The target is a MafI family immunity protein from an unclassified Chryseobacterium.

Target sequence: MKLEDKILEIINVIESKHLNDPTKSDDYDEITNLLLSDVNQTIHVIENLNLDNLEHISSDFEELSYKFQSKEFVECLKKLEEKYPKKMSPEIQKGIEAYYGD

Starting binder: SIQELIEIASFLIDKKLKGRPNELKVKVRKLAKRAIRLLGDQEEAQIEAAEKVLKVAGRGDLSDEEIIEKVEEAIKEYFKELFAAQ

This is the structural model for those sequences.
């Protein structure tokens, strides 16, 4: 199963739960671990998810960028801000700032 | 706005964790942002969740790992409180 399909499956579980359900944190942890597994697959996921689904994972952008140290991931985030201006700007900016290469 | 709250919380977390490793700051900011976004349009709950994170982050007596554990615990307990109060 593709990474995107796994992420979407977990998001669907999260959306089925009550707004204040305390178990959602475990679901988000699973998403984080899956996204950390491969930078290229994670870039592919971010490029193909719709805005509502992206907002579920935007809190991970800084940690992903920090761990990946990937210029390509930073470029992915810059394109995302252009595509959806002012939707995830703090998360995207922190992800850009987390790259300290070159 | 939610973005302003995230920016303020992130700034205050950085101050509370001054001198701590960047990896800890990244994780604590993530947990705060996640909690704020999860609470949707519940502004008072969003502020309260951020305050609970900041209270733990300001505990100079805790190790880095204890801060992560206590932040996670504080957020989960707050969500349980909200869930029970509906």
């Amino acid at each position: 199963m593709k990474l995107e399909d796994k992420i979407l499956e977990i998001i669907n579980v999260i959306e089925s739960k009550h707004l204040n359900d305390p178990t959602k944190s475990d679901d988000y942890d699973e998403i984080t671990n899956l996204l950390l597994s491969d930078v290229n697959q994670t870039i592919h996921v971010i490029e193909n998810l719709n805005l509502d689904n992206l907002e579920h994972i935007s809190s991970d952008f800084e940690e992903l960028s920090y761990k990946f140290q990937s210029k390509e991931f930073v470029e992915c985030l810059k394109k995302l801000e252009e595509k959806y201006p002012k939707k995830m700007s703090p998360e995207i900016q922190k992800g850009i700032e987390a790259y300290y290469g070159d | 706005s939610i973005q302003e709250l995230i920016e303020i919380a992130s700034f205050l977390i950085d101050k509370k964790l001054k001198g701590r490793p960047n990896e800890l700051k990244v994780k604590v900011r993530k947990l705060a942002k996640r909690a704020i976004r999860l609470l949707g349009d519940q502004e008072e709950a969003q502020i309260e969740a951020a305050e609970k994170v900041l209270k733990v982050a300001g505990r100079g007596d805790l190790s880095d790992e204890e801060i992560i554990e206590k932040v996670e615990e504080a957020i989960k307990e707050y969500f349980k409180e909200l869930f029970a109060a509906q």

Every structure and outcome here is a computer prediction, and no binding has been measured.

## Trial 1: Q3K

We begin in the binder's first helix, where Gln3 rests on target Pro90 and hydrogen-bonds to the backbone of target Lys86. Q3K scores below the starting design, our baseline. Lysine keeps the proline contact, but probably suffers from losing the hydrogen bond with nothing to replace it.

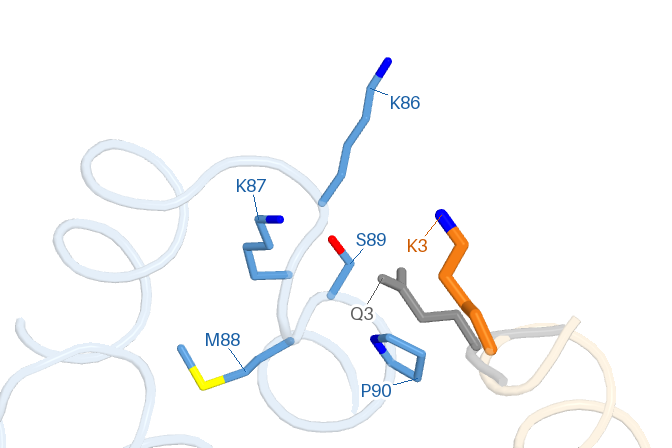
Q3K beside target Lys86 and Pro90, with the old side chain gray, the new one orange and target residues blue. In every panel, a dashed line is a polar contact in that particular model; the description keeps to bonds found in a majority of the models.

## Trial 2: N22I

Binder Asn22, in the second helix, lies against target Tyr66. N22I is predicted to be neutral, so the baseline stands. Isoleucine reaches the same ring while binder Val26 loses touch with it, perhaps an even trade.

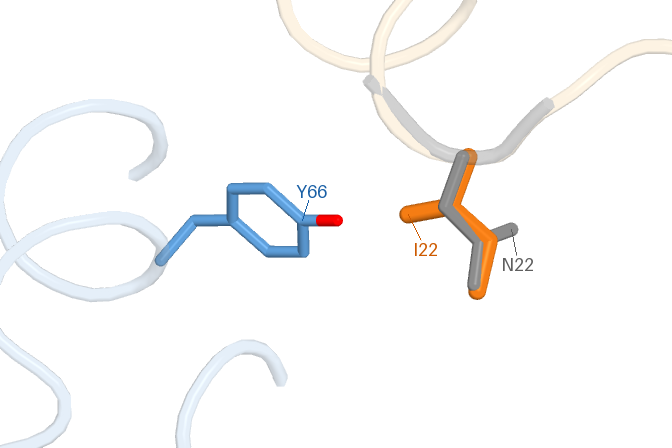
N22I next to target Tyr66.

## Trial 3: R34H

Further along that helix, Arg34 packs against target Tyr28 and forms a salt bridge with target Asp29. R34H ranks far lower. Histidine touches the target's Tyr28 and Ser59, but the bridge disappears, as do two others elsewhere. This acidic patch seems to favor a long, positive side chain.

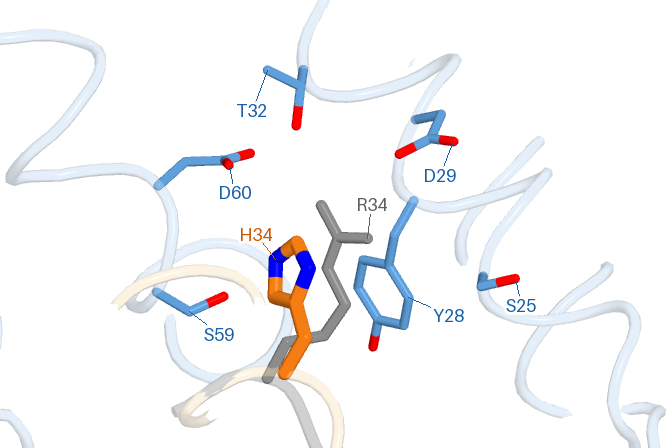
R34H among target Tyr28, Asp29 and Ser59.

## Trial 4: L39I

Leu39, also in the second helix, only grazes target Leu19 and Asn20. L39I is expected to hurt. Isoleucine brushes Leu19 alone, and binder Arg37 loses two hydrogen bonds. Branching near the backbone may disturb the helix and shift its neighbors.

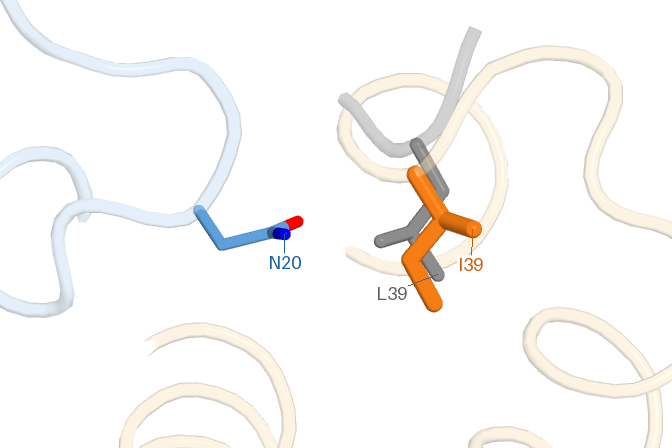
L39I near target Asn20.

## Trial 5: N22E + Q86N

Binder Asn22 leans on target Tyr66, while Gln86, at the binder's tail, has no steady partner. The pair ranks level with the baseline. Glutamate keeps the tyrosine contact despite a like charge nearby, target Glu62, and Asn86 stays free. Both positions appear tolerant.

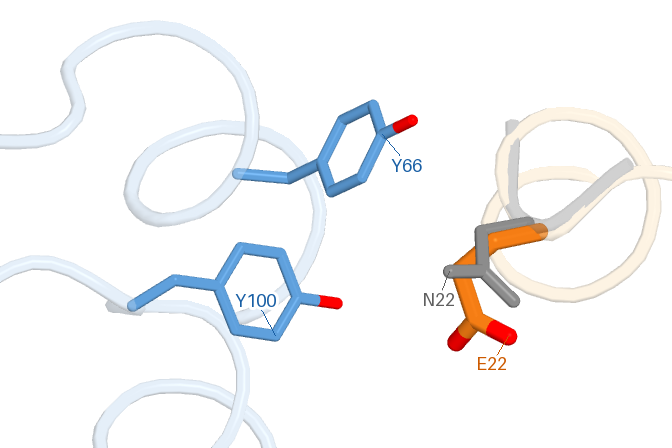
N22E with target Tyr66 and Tyr100.

## Trial 6: Q3E + F83L

Binder Gln3 contacts target Lys86 and Pro90; Phe83, in the fourth helix, covers target His18, Asn20 and Pro22. Together these mutations are predicted to be deleterious. Glutamate loses the backbone hydrogen bond, and the smaller leucine retains only His18. Either loss could contribute.

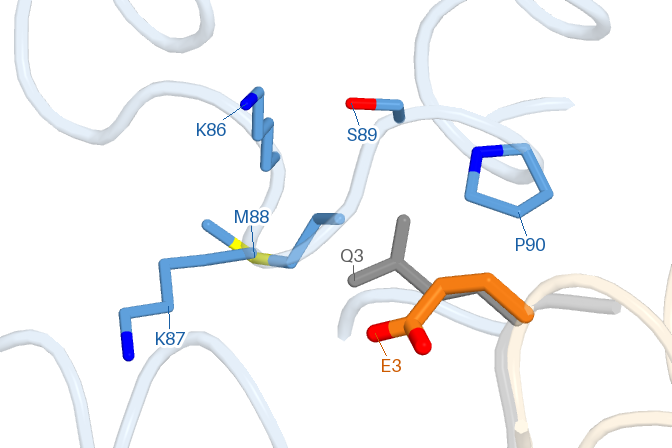
Q3E beside target Lys86 and Pro90.

## Trial 7: Q86N

Now we change only binder Gln86, which has no lasting target contact. The prediction is essentially unchanged. Asparagine just skims target His18 and Asn20, presumably too lightly to matter.

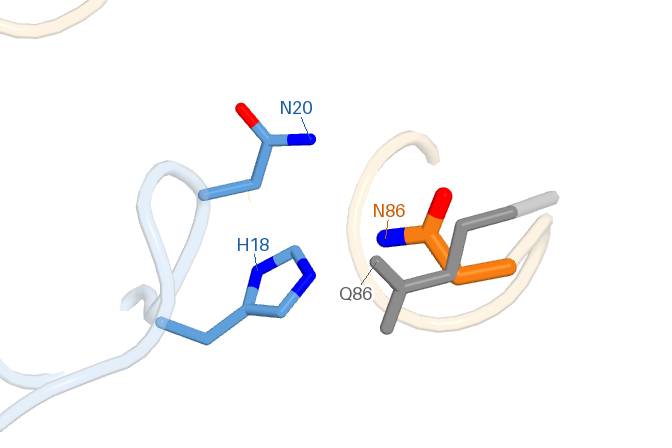
Q86N near target His18 and Asn20.

## Trial 8: Q3I + V26K

Binder Gln3 meets target Lys86 and Pro90, and Val26 nestles among target Glu62, Glu63 and Tyr66. This combination scores far below the baseline. Ile3 holds only Pro90, Lys26 lets go of Glu63, and neighboring binder Lys27 loses its salt bridge there. Lysine may be too long for the valine's place, but we cannot divide the blame.

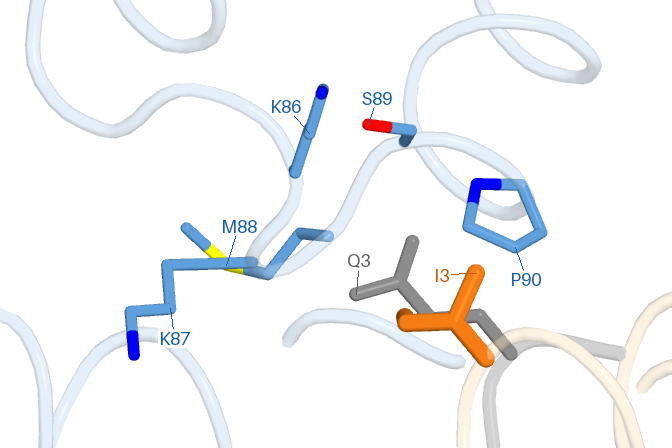
Q3I beside target Lys86 and Pro90.

## Trial 9: R34F

We return to binder Arg34, with its partners Tyr28 and Asp29 on the target. R34F is expected to reduce affinity sharply. The ring contacts target Tyr28, Ser59 and Asp60, but cannot form a salt bridge. As with histidine, extra packing apparently cannot replace the charge.

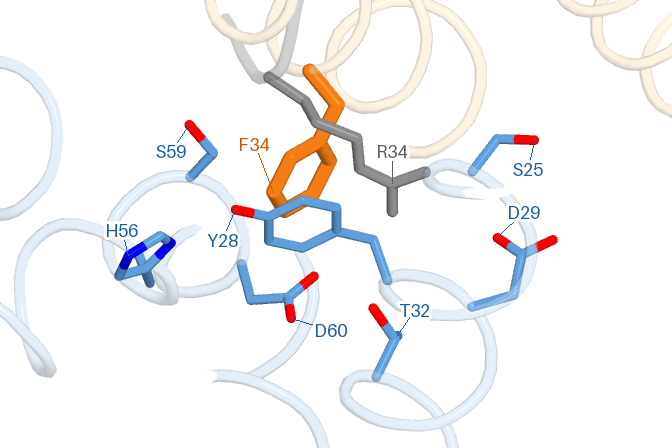
R34F among target Tyr28, Asp29, Ser59 and Asp60.

## Trial 10: Q3E

Here Q3E comes alone, replacing the glutamine that bonds to target Lys86 and touches Pro90. It ranks lower, so it is unfavorable even without F83L. Only the proline contact survives. Glutamate cannot donate a hydrogen bond to a backbone carbonyl, and it seems to offer nothing in exchange.

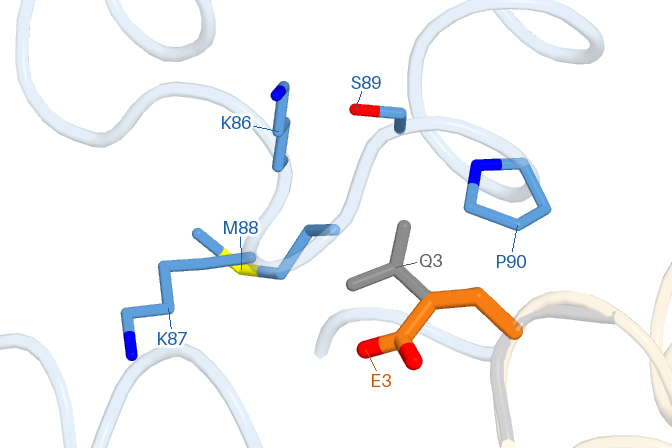
Q3E with target residues Lys86 through Pro90.

## Trial 11: Q3L + F83Y

Again we change binder Gln3, beside target Lys86 and Pro90, and Phe83, over target His18, Asn20 and Pro22. The pair is expected to enhance affinity and becomes the baseline. Leucine gives up the hydrogen bond but packs against both Lys86 and Pro90, while tyrosine keeps His18 and Asn20. Nonpolar contact with the lysine may compensate for the bond, though neither mutation is tested alone.

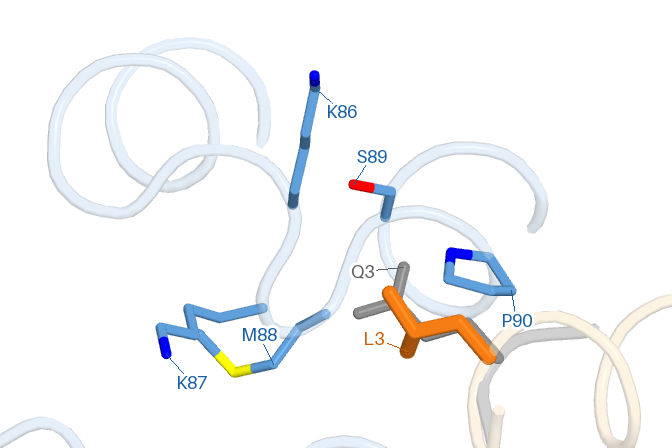
Q3L beside target Lys86 and Pro90.

## Trial 12: L39P + F79K

Binder Leu39 brushes target Leu19 and Asn20, and Phe79, in the fourth helix, lies on target Asn20 and Pro22. These mutations score below the new baseline. Lys79 keeps only Pro22, and binder Gln42 loses its hydrogen bond to Asn20. Pro39 still makes glancing contacts, but may strain its helix. Either could be responsible.

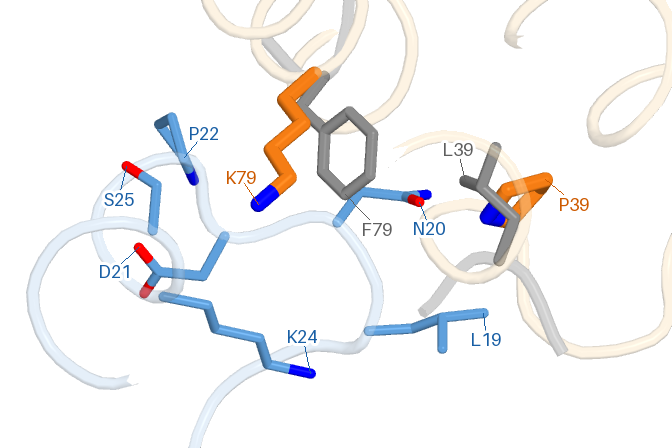
L39P and F79K near target Leu19, Asn20 and Pro22.

## Trial 13: L82V

Leu82, in the binder's fourth helix, presses on target Asn20. L82V is predicted to be deleterious. Valine hardly reaches the asparagine, and the binder's tail loses contact with target His18. The side chain is probably too short.

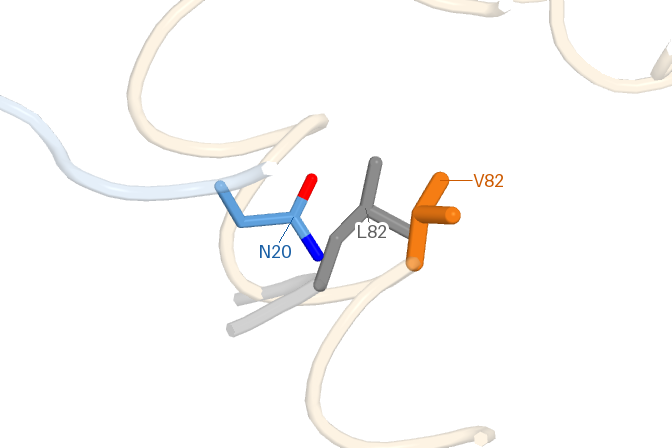
L82V facing target Asn20.

## Trial 14: E7K + K80R

Binder Glu7 touches target Pro90, and binder Lys80 touches target Pro22. The pair makes no appreciable difference to the ranking. Both proline contacts persist, even with the charge reversed at position 7, suggesting that they depend on the side chains' carbon stems.

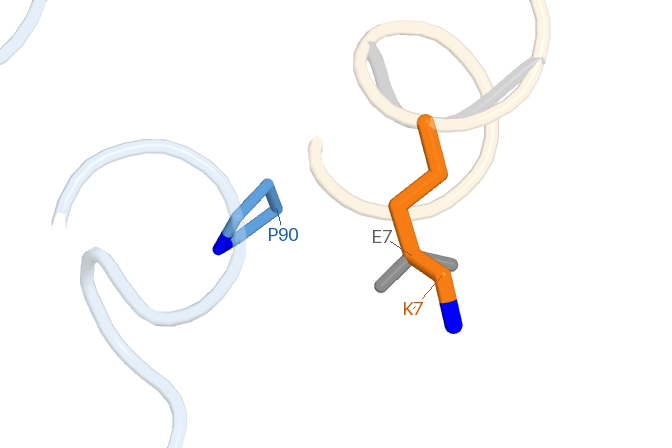
E7K beside target Pro90.

## Trial 15: K33F

Lys33, in the binder's second helix, forms a salt bridge with target Glu62. K33F scores above the baseline and is carried forward. Phenylalanine trades the bridge for packing on target Ser59 and Glu91, and binder Arg29 now lies against target Lys94. The ring likely fills this space better, and Arg29 can supply a charge for Glu62.

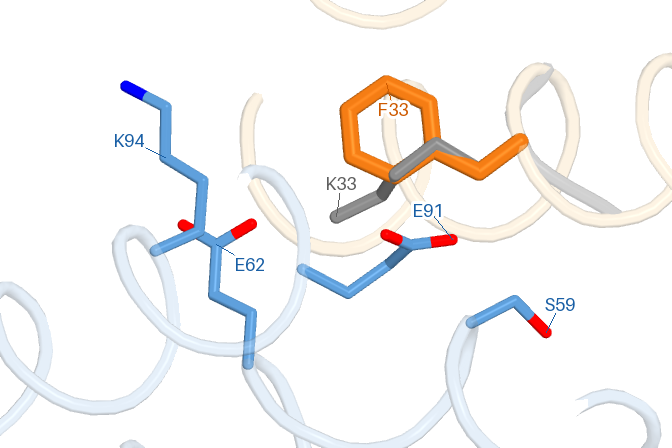
K33F among target Ser59, Glu62, Glu91 and Lys94.

## Trial 16: K80R + L82M

Binder Lys80 sits against target Pro22, and Leu82 against target Asn20. The changes are predicted to be neutral and are not kept. Both contacts remain; methionine, unlike valine, seems long enough to do the leucine's job.

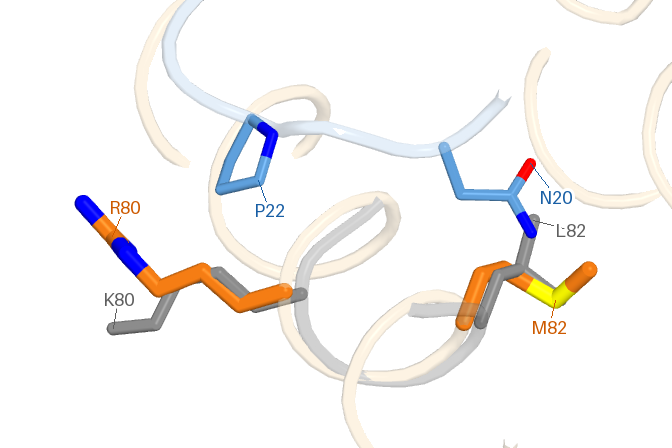
K80R and L82M with target Asn20 and Pro22.

## Trial 17: K30R + R34P

In the binder's second helix, Lys30 pairs with target Glu63, while Arg34 holds target Tyr28 and Asp29. This combination is expected to hurt. Arg30 leaves Glu63 to bridge target Asp29 and Asp60 and hydrogen-bond to Tyr28 and Thr32. Pro34 touches target Tyr28 and Ser59, but lacks a charge and may bend the helix, which could outweigh those gains.

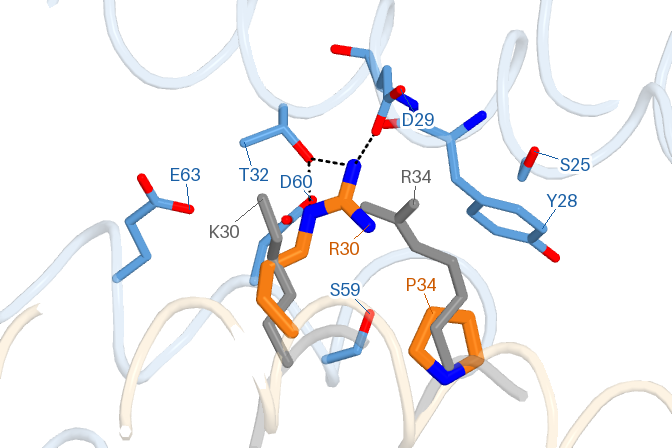
K30R and R34P with target Tyr28, Asp29, Thr32, Asp60 and Glu63.

## Trial 18: F79V + Y83F

Binder Phe79 and Tyr83 both rest on target Asn20 and Pro22, with Tyr83 also reaching His18. The pair ranks alongside the baseline, which stays. Valine preserves both contacts, and phenylalanine adds target Asp21. Unless the effects cancel, neither the ring at 79 nor the hydroxyl at 83 looks essential.

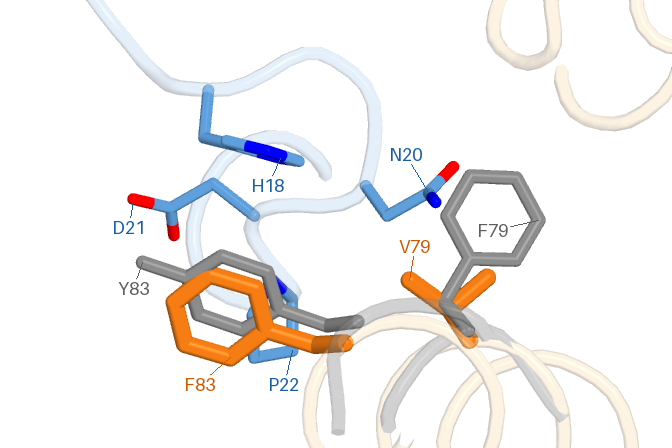
F79V and Y83F over target His18, Asn20, Asp21 and Pro22.

## Trial 19: I6L + L38M

Ile6, in the binder's first helix, contacts target Pro90; Leu38, in the second, contacts target Lys24 and Tyr28. The pair ranks higher and is kept. Both new residues retain those partners, while binder Phe33 gains target Pro90 and binder Arg34 gains a hydrogen bond to target Thr32. The helices may seat more snugly, but we cannot credit either mutation alone.

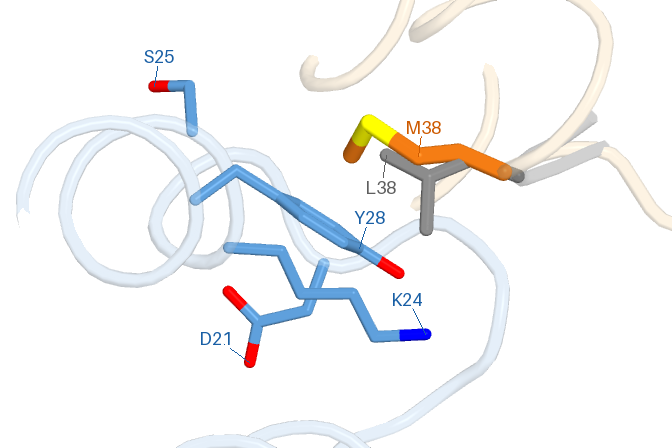
L38M beside target Lys24 and Tyr28.

## What the target wants

The best design carries Q3L + I6L + K33F + L38M + F83Y. It ranks far above the start, and its interface is predicted with confidence.

Final binder: SILELLEIASFLIDKKLKGRPNELKVKVRKLAFRAIRMLGDQEEAQIEAAEKVLKVAGRGDLSDEEIIEKVEEAIKEYFKELYAAQ

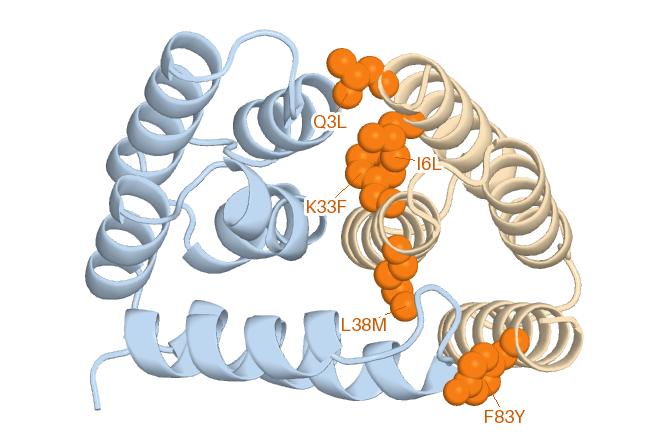
The final complex, with the target pale blue, the binder pale orange and side chains that differ from the start as orange spheres.

The predictions favor nonpolar packing around target Pro90, supplied by leucines at binder positions 3 and 6 and phenylalanine at 33. Along the binder's second helix, they favor keeping Arg34 opposite target Asp29, with Val26 against target Tyr66 and Met38 against target Tyr28. Binder Lys27, Arg29, Lys30 and Arg37 also form modeled salt bridges with this acidic face, though none is mutated alone.

Over the target's stretch from His18 to Pro22, the favored binder has an aromatic ring at 83, a nonpolar residue at 79, and leucine or methionine at 82. Binder positions 7, 22, 80 and 86 look tolerant of the changes tried.

The predictions argue against a charge at binder position 3, losing the arginine at 34, shortening Leu82, or putting isoleucine at 39. Lysine at 26 or 79 and proline in the second helix are also suspect, although each appears only alongside another mutation.